A binder to this site on the PpiC domain of the Bacillus anthracis foldase PrsA 2 has to satisfy a chemically mixed surface. Leucine, methionine and proline lie among acidic side chains, histidines and loop backbone, so covering the nonpolar groups risks taking water away from their polar neighbors. The binder here is a nanobody (VHH). All structures and effects described below are predicted by a model, and none has been checked by experiment.

Target sequence: KPEIKASHILVSDENEAKEIKKKLDTGASFEELAKQESQDLLSKEKGGDLGYFHSGAMTPEFETAAYKLKIGQISDPVQSPNGYHIIKLTG

Starting nanobody: QVQLVESGGGMVQPGGSLRLSCAASGFTFSKIPMSWVRRAPGKGPEWVSTINKKGDLTSYADSVKGRFTISRDNAKNTLYLQMNSLKPEDTALYYCATNKGGYVFGPEHWGQGTQVTVSS

The two are predicted to dock like this:
Amino acid sequence: KPEIKASHILVSDENEAKEIKKKLDTGASFEELAKQESQDLLSKEKGGDLGYFHSGAMTPEFETAAYKLKIGQISDPVQSPNGYHIIKLTG
Amino acid sequence: QVQLVESGGGMVQPGGSLRLSCAASGFTFSKIPMSWVRRAPGKGPEWVSTINKKGDLTSYADSVKGRFTISRDNAKNTLYLQMNSLKPEDTALYYCATNKGGYVFGPEHWGQGTQVTVSS
């Protein structure tokens, strides 16, 4: 599979993820919300940026959702055993 | 001081079984999702399985579904991987990892690994 570049916001609660998506849909900055809300300490300070990654680097739930996005598109909440992700494809 | 110590690896014939353990300390184990990751000779890391903090939601790589079972005992701060129907392709160094967030291979915390070798 091709390498992709993505960002995400990770939270533990589904309702919290839905609220973040709603804010994003009304124009909130993805990068600022990631810095404020994300529980992923590695990407949080980078505005959610995960960089490029190959297939097999993430859980199947995350990868399946990320590969369906167009560049610039933001997913609905995606559940994995790590919690709930809001994913933005950036490359 | 987060510590993750894997054990239970060894040499086994194809079709055999092994149970890996990971003893965790230095953090609140019951609040953290946990993963198993493996590295075969000459290859990069491959995600194997993840379990949520309560232990009631699991996910597996397609290559191990139906053969491997991840579990945890939050009272003992221990993560497990039951490996059945082992194949030569499962030969690898197996790591227990914490992965806060969706970043499976992050530098968060890994153990030293336990070697699993499947050969005739």
């Amino acid at each position: 599979k091709p390498e992709i570049k993505a960002s995400h916001i990770l939270v533990s609660d589904e309702n919290e993820a839905k609220e973040i998506k709603k804010k994003l849909d009304t124009g909130a900055s993805f990068e600022e919300l990631a810095k404020q809300e994300s529980q992923d300490l590695l990407s949080k300070e980078k505005g959610g940026d995960l960089g490029y990654f190959h297939s097999g680097a993430m859980t199947p739930e995350f990868e399946t959702a990320a590969y369906k996005l167009k560049i610039g598109q933001i997913s609905d909440p995606v559940q994995s055993p790590n919690g709930y992700h809001i994913i933005k494809l950036t490359g | 001081q987060v510590q993750l110590v894997e054990s239970g690896g060894g040499m086994v014939q194809p079709g055999g079984s092994l149970r890996l353990s990971c003893a965790a300390s230095g953090f609140t184990f019951s609040k953290i999702p946990m993963s198993w990751v493996r590295r075969a000779p000459g290859k990069g890391p491959e995600w194997v399985s993840t379990i949520n903090k309560k232990g009631d939601l699991t996910s597996y790589a397609d290559s191990v579904k139906g053969r491997f079972t991840i579990s945890r005992d939050n009272a003992k701060n221990t993560l497990y991987l039951q490996m059945n129907s082992l194949k030569p392709e499962d030969t690898a160094l197996y790591y227990c990892a914490t992965n806060k967030g969706g970043y499976v291979f992050g530098p968060e915390h890994w153990g030293q690994g336990t070697q699993v070798t499947v050969s005739s």

Residues are numbered sequentially along each chain, not by an antibody scheme.

Round 1 puts lysine in place of Phe105 in the binder's CDR3. The starting design cannot be placed reliably on the target, so the phenylalanine has no assignable partners. The variant ranks higher and becomes the running best. Lys105 hydrogen-bonds to the backbone of target Tyr52, a directional contact that may help to locate the loop.

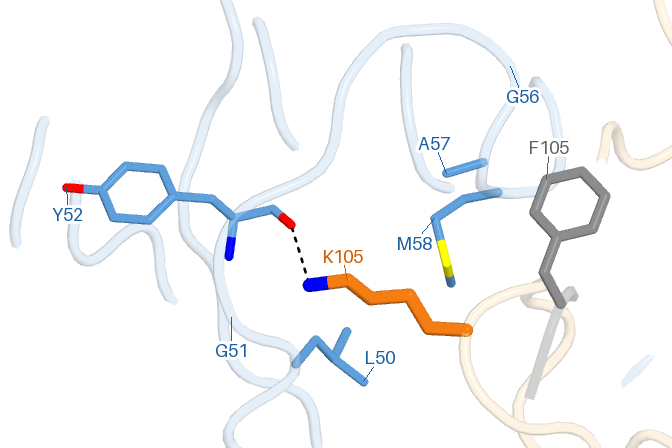
Lysine in place of Phe105 near target Leu50, Tyr52 and Met58, with the old side chain gray, the new one orange and target residues blue. Each close-up shows one of several predicted models, with close polar atoms joined by dashes; the discussion ignores those that don't recur across predictions.

Round 2 combines two CDR3 swaps, glycine in place of Tyr103 and isoleucine in place of Pro107. The tyrosine hydrogen-bonds to target Asp40 and rests against Leu50 and Met58, while the proline grazes target Leu42. The modelled interface improves, and both swaps are kept. Gly103 lightly touches target Ala57, Met58 and Thr59, and Ile107 still only grazes Leu42. Binder Lys105 now packs against target Phe53 and Met58, and the backbone of binder Asn99 bonds to target Asn82, although framework Trp47 leaves Met58. The loop may be settling differently, but this round cannot credit either swap alone.

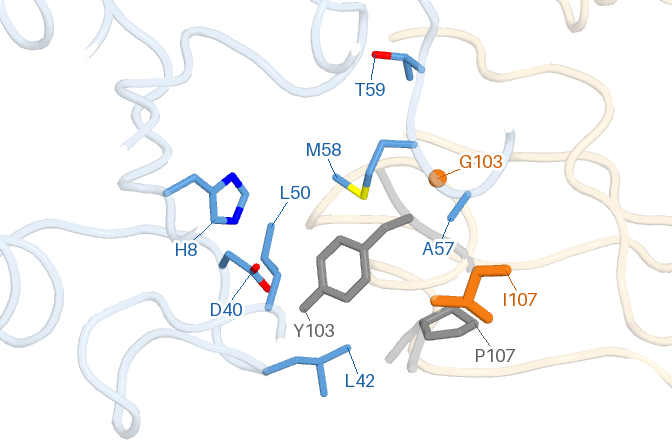
Glycine in place of Tyr103 and isoleucine in place of Pro107, with target Asp40, Leu42, Leu50 and Met58.

Round 3 tries leucine in place of Gly101, a CDR3 residue in glancing contact with target His8, Leu10, Asp40, Met58, Asn82 and His85. This design ranks far lower and is dropped. No reliable binding arrangement emerges, possibly because leucine is too bulky for such enclosed surroundings.

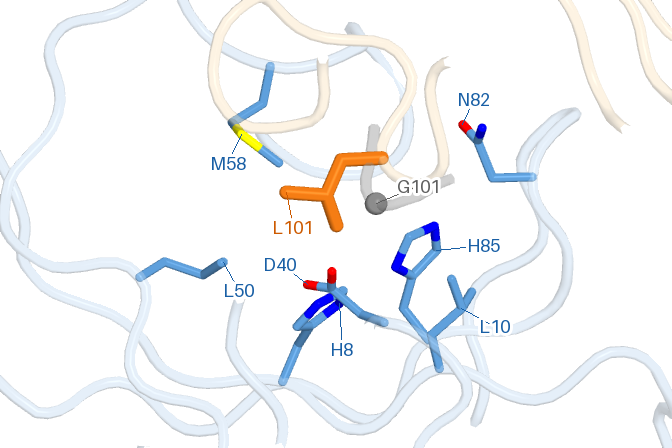
Leucine in place of Gly101, among target His8, Leu10, Asp40, Met58 and His85.

In round 4, CDR3 receives glycine in place of Lys100, which brushes target Leu10, Gln39 and Asn82. The result is a better predicted binder and the new running best. Gly100 keeps faint contact with Leu10 and Asn82. No added interaction explains the gain, though shedding a long, charged side chain that does little may ease the loop's fit.

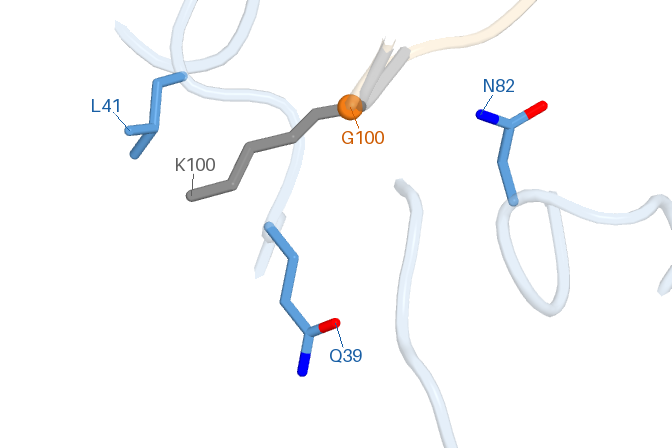
Glycine in place of Lys100, near target Gln39, Leu41 and Asn82.

Round 5 introduces isoleucine in place of Val104, whose backbone in CDR3 hydrogen-bonds to that of target Ala57. The design is predicted to bind more tightly, so the swap carries forward. Isoleucine makes the same bond, and the contacts do not reveal why its extra carbon helps.

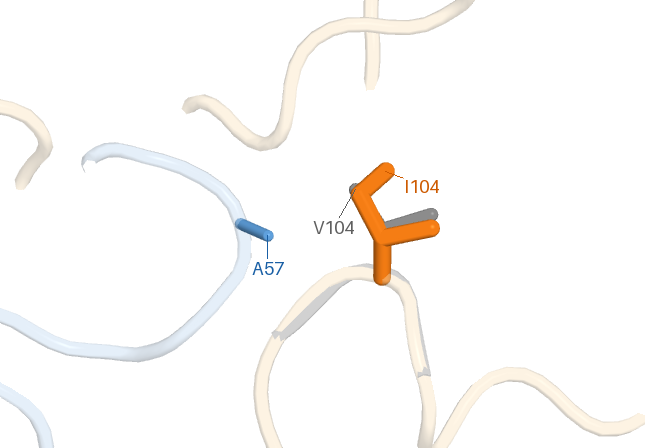
Isoleucine in place of Val104, beside target Ala57.

Round 6 moves to CDR1, with tyrosine in place of Pro33, which lightly touches target Pro81 and Asn82. The modelled interface deteriorates sharply, and proline stays. The tyrosine packs against both residues and bonds to the Asn82 backbone, and other binder residues gain packing, but Lys105 loses target Phe53. The large ring may shift the binder, or CDR1 may need the rigidity of proline.

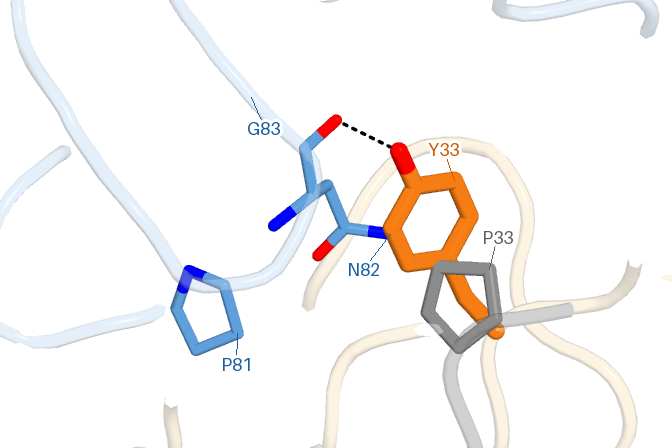
Tyrosine in place of Pro33, with target Pro81, Asn82 and Gly83.

Round 7 tests isoleucine in place of Glu108, a CDR3 residue lying against target Leu42. The variant is inferior by the score and is set aside. Isoleucine also packs against Leu42, but binder Lys105 loses its bond to the target Tyr52 backbone. That loss may outweigh both the nonpolar match and new packing by binder Pro33 and Leu57.

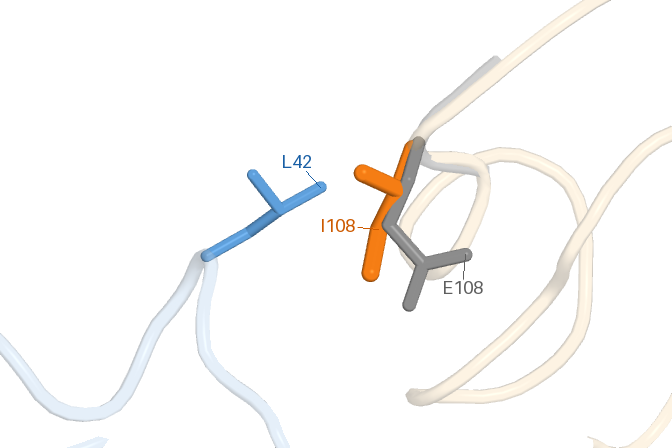
Isoleucine in place of Glu108, beside target Leu42.

Round 8 puts aspartate in place of Gly101, the binder residue loosely surrounded by target Asp40, Met58 and their neighbors. Predicted binding is much weaker, and the running best stands. The aspartate packs against target Leu50 and Met58 but brings its negative charge close to Asp40, while binder Lys105 loses its bond to target Leu50 and its packing against Phe53. Repulsion probably adds to crowding.

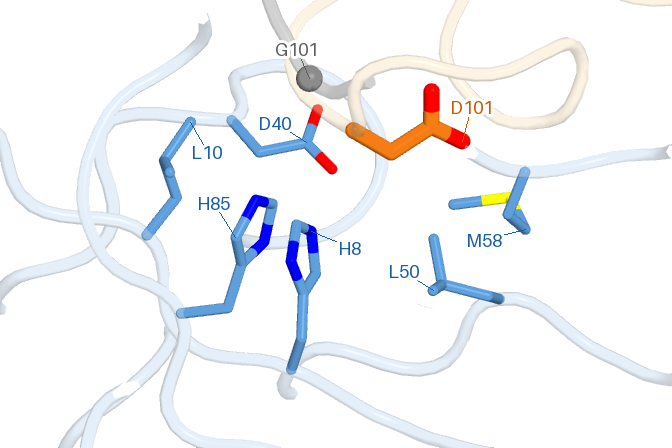
Aspartate in place of Gly101, among target His8, Asp40, Leu50 and Met58.

In round 9 the binder carries phenylalanine in place of Ile104, the backbone partner of target Ala57. It ranks far lower, so isoleucine is retained. The backbone bond survives and the ring adds packing against Ala57, yet binder Lys105 no longer rests against target Leu50. An aromatic group here may displace the adjacent lysine.

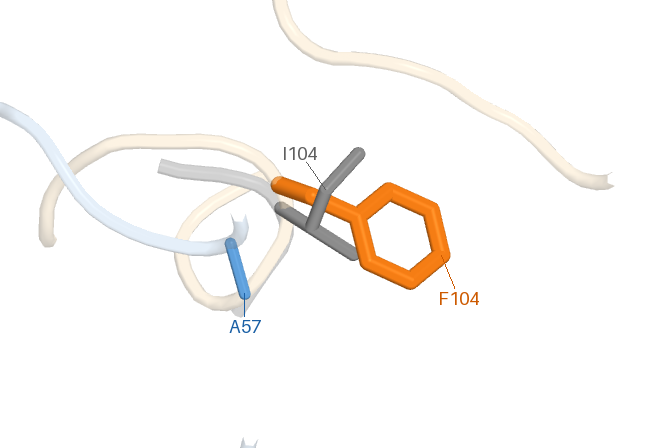
Phenylalanine in place of Ile104, beside target Ala57.

Round 10 restores two starting residues, with valine in place of Ile104 and proline in place of Ile107. The outgoing isoleucines respectively bond to target Ala57 through the backbone and graze target Leu42. This is a much poorer predicted binder, and neither swap is kept. Both local contacts persist, but binder Asn99 loses its backbone bond to target Asn82, and Lys105 loses its hold on target Leu50. The drop exceeds the gain in round 5, which suggests that proline contributes, perhaps by constraining the loop.

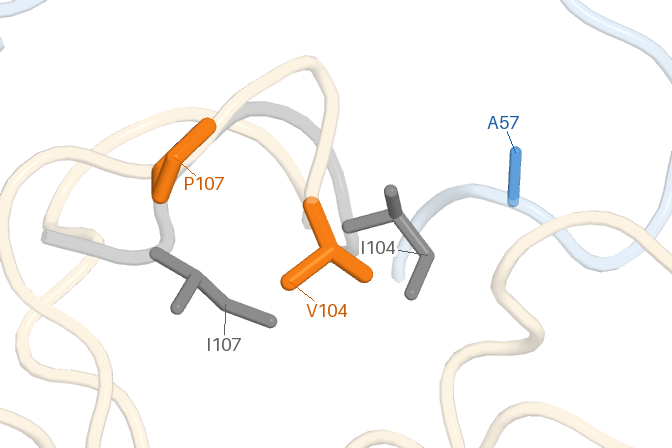
Valine in place of Ile104 and proline in place of Ile107, with target Ala57.

Round 11 sets phenylalanine in place of Lys105, which by now bonds to the backbones of target Leu50 and Tyr52 and packs against Leu50, Phe53 and Met58. The design is far inferior by the score, and lysine remains. The ring covers the same nonpolar residues and target Ala57 too, but it cannot donate hydrogen bonds. The lysine's polar contacts therefore seem to supply what packing alone cannot.

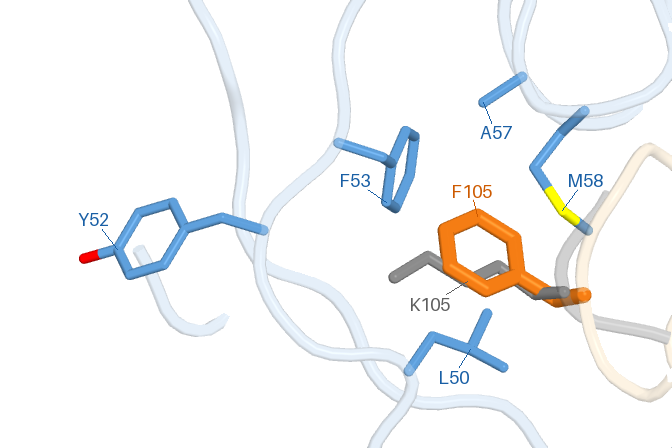
Phenylalanine in place of Lys105, with target Leu50, Tyr52, Phe53, Ala57 and Met58.

Round 12 has glutamine in place of Gly101, which only skims the target around Asp40 and Met58. The modelled interface deteriorates greatly, and the swap is discarded. Glutamine bonds to Asp40 and packs against it and Met58, but binder Lys105 loses its contacts with target Leu50 and Phe53. Even a neutral, chemically compatible side chain appears to push the loop out of position.

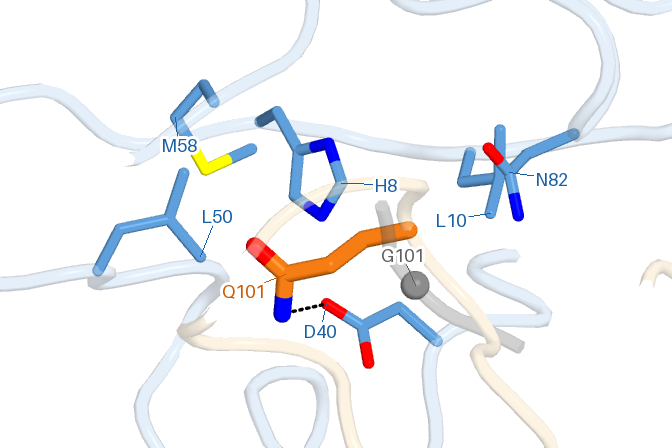
Glutamine in place of Gly101, among target Leu10, Asp40, Met58 and Asn82.

Round 13 uses serine in place of Gly101, starting from the same light contacts around target Asp40. The variant ranks far lower, leaving the running best unchanged. Serine packs against Asp40, and binder Asn99 and Gly102 gain bonds to target Asn82, so the contacts do not explain the penalty. The position may demand minimal bulk, or backbone angles that only glycine adopts easily.

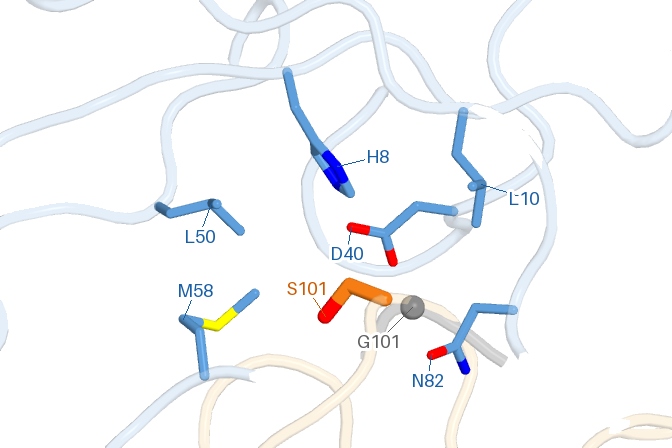
Serine in place of Gly101, among target His8, Leu10, Asp40 and Asn82.

Round 14 pairs alanine in place of Pro33 with phenylalanine in place of Ile107. The proline brushes target Pro81 and Asn82, and the isoleucine brushes target Leu42. The design is predicted to bind far more weakly, and both swaps are dropped. Ala33 packs against Asn82, while Phe107 scarcely reaches Leu42. Binder Glu108 comes near the like charge of target Asp40, and Lys105 loses target Leu50 and Phe53. A shifted CDR3 is plausible, but either swap could be responsible.

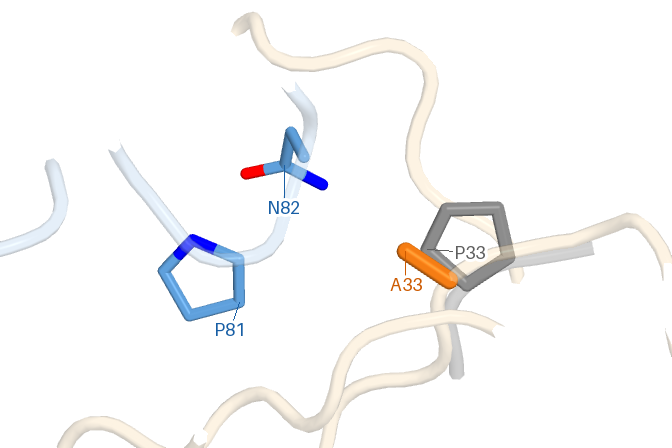
Alanine in place of Pro33, with target Pro81 and Asn82.

Round 15 brings glutamate in place of Asn99, whose backbone in CDR3 bonds to target Asn82. The result is a poorer predicted binder, so asparagine stays. Glutamate makes its own hydrogen bond to Asn82, and framework Trp47 gains contacts with target Gly56 and Met58. However, binder Lys105 gives up its bond to target Leu50 and its packing against Phe53, apparently an unfavorable exchange.

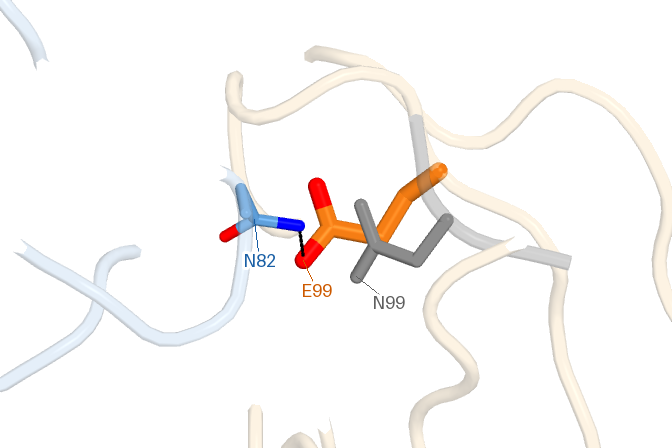
Glutamate in place of Asn99, beside target Asn82.

Round 16 alters CDR2, with threonine in place of Leu57 and leucine in place of Ser59. Leu57 lies against target Gln79 and Pro81, while Ser59 bonds to target Glu61 and also contacts Pro81. The pair ranks far lower and is not adopted. The binder can no longer be positioned with confidence. Reduced nonpolar cover and loss of the serine hydroxyl are both possible causes, and they cannot be separated here.

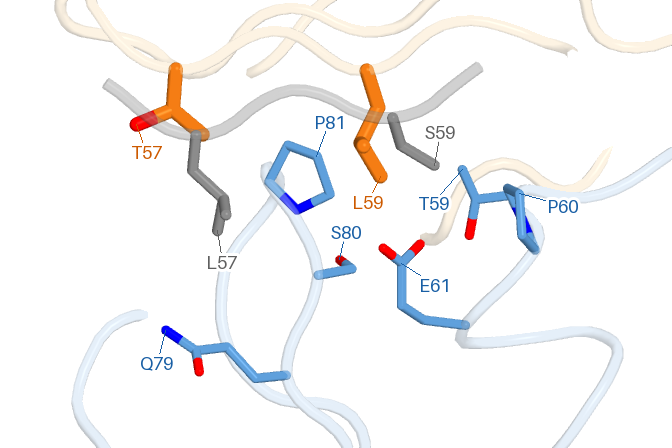
Threonine in place of Leu57 and leucine in place of Ser59, near target Glu61, Gln79 and Pro81.

The best design overall is the one from round 5, which ranks far above the start and has a confidently predicted interface. Its changes all lie in CDR3: Gly100, Gly103, Ile104, Lys105 and Ile107.

Final nanobody: QVQLVESGGGMVQPGGSLRLSCAASGFTFSKIPMSWVRRAPGKGPEWVSTINKKGDLTSYADSVKGRFTISRDNAKNTLYLQMNSLKPEDTALYYCATNGGGGIKGIEHWGQGTQVTVSS

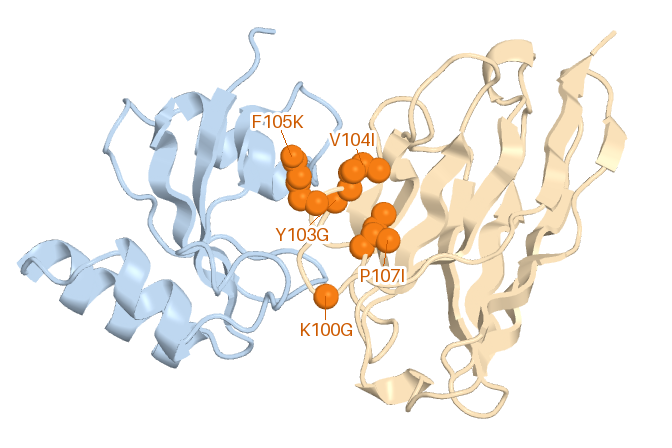
The whole final complex, with the target pale blue, the binder pale orange and side chains that differ from the start as orange spheres.

The predictions favor a CDR3 that hydrogen-bonds to the target's backbone. Lysine suits binder position 105, where it bonds to target Leu50 and Tyr52 while packing against Leu50, Phe53 and Met58. Position 104 pairs with the target Ala57 backbone and does better with isoleucine than with valine or phenylalanine. Binder Asn99 engages target Asn82, and Glu108 rests against target Leu42. Glycine is favored at 100 and especially at 101, while Gly103 and Ile107 are supported mainly as a pair.

Outside CDR3, the favored binder keeps Pro33, lays Trp47 against target Thr59 and Pro60, and surrounds target Pro81 with Thr50, Asn52, Leu57 and Ser59, the serine also bonding to target Glu61. The predictions disfavor every side chain tried at 101, aromatic replacements at 33, 104 and 105, and extra local contacts gained at the expense of those made by Lys105.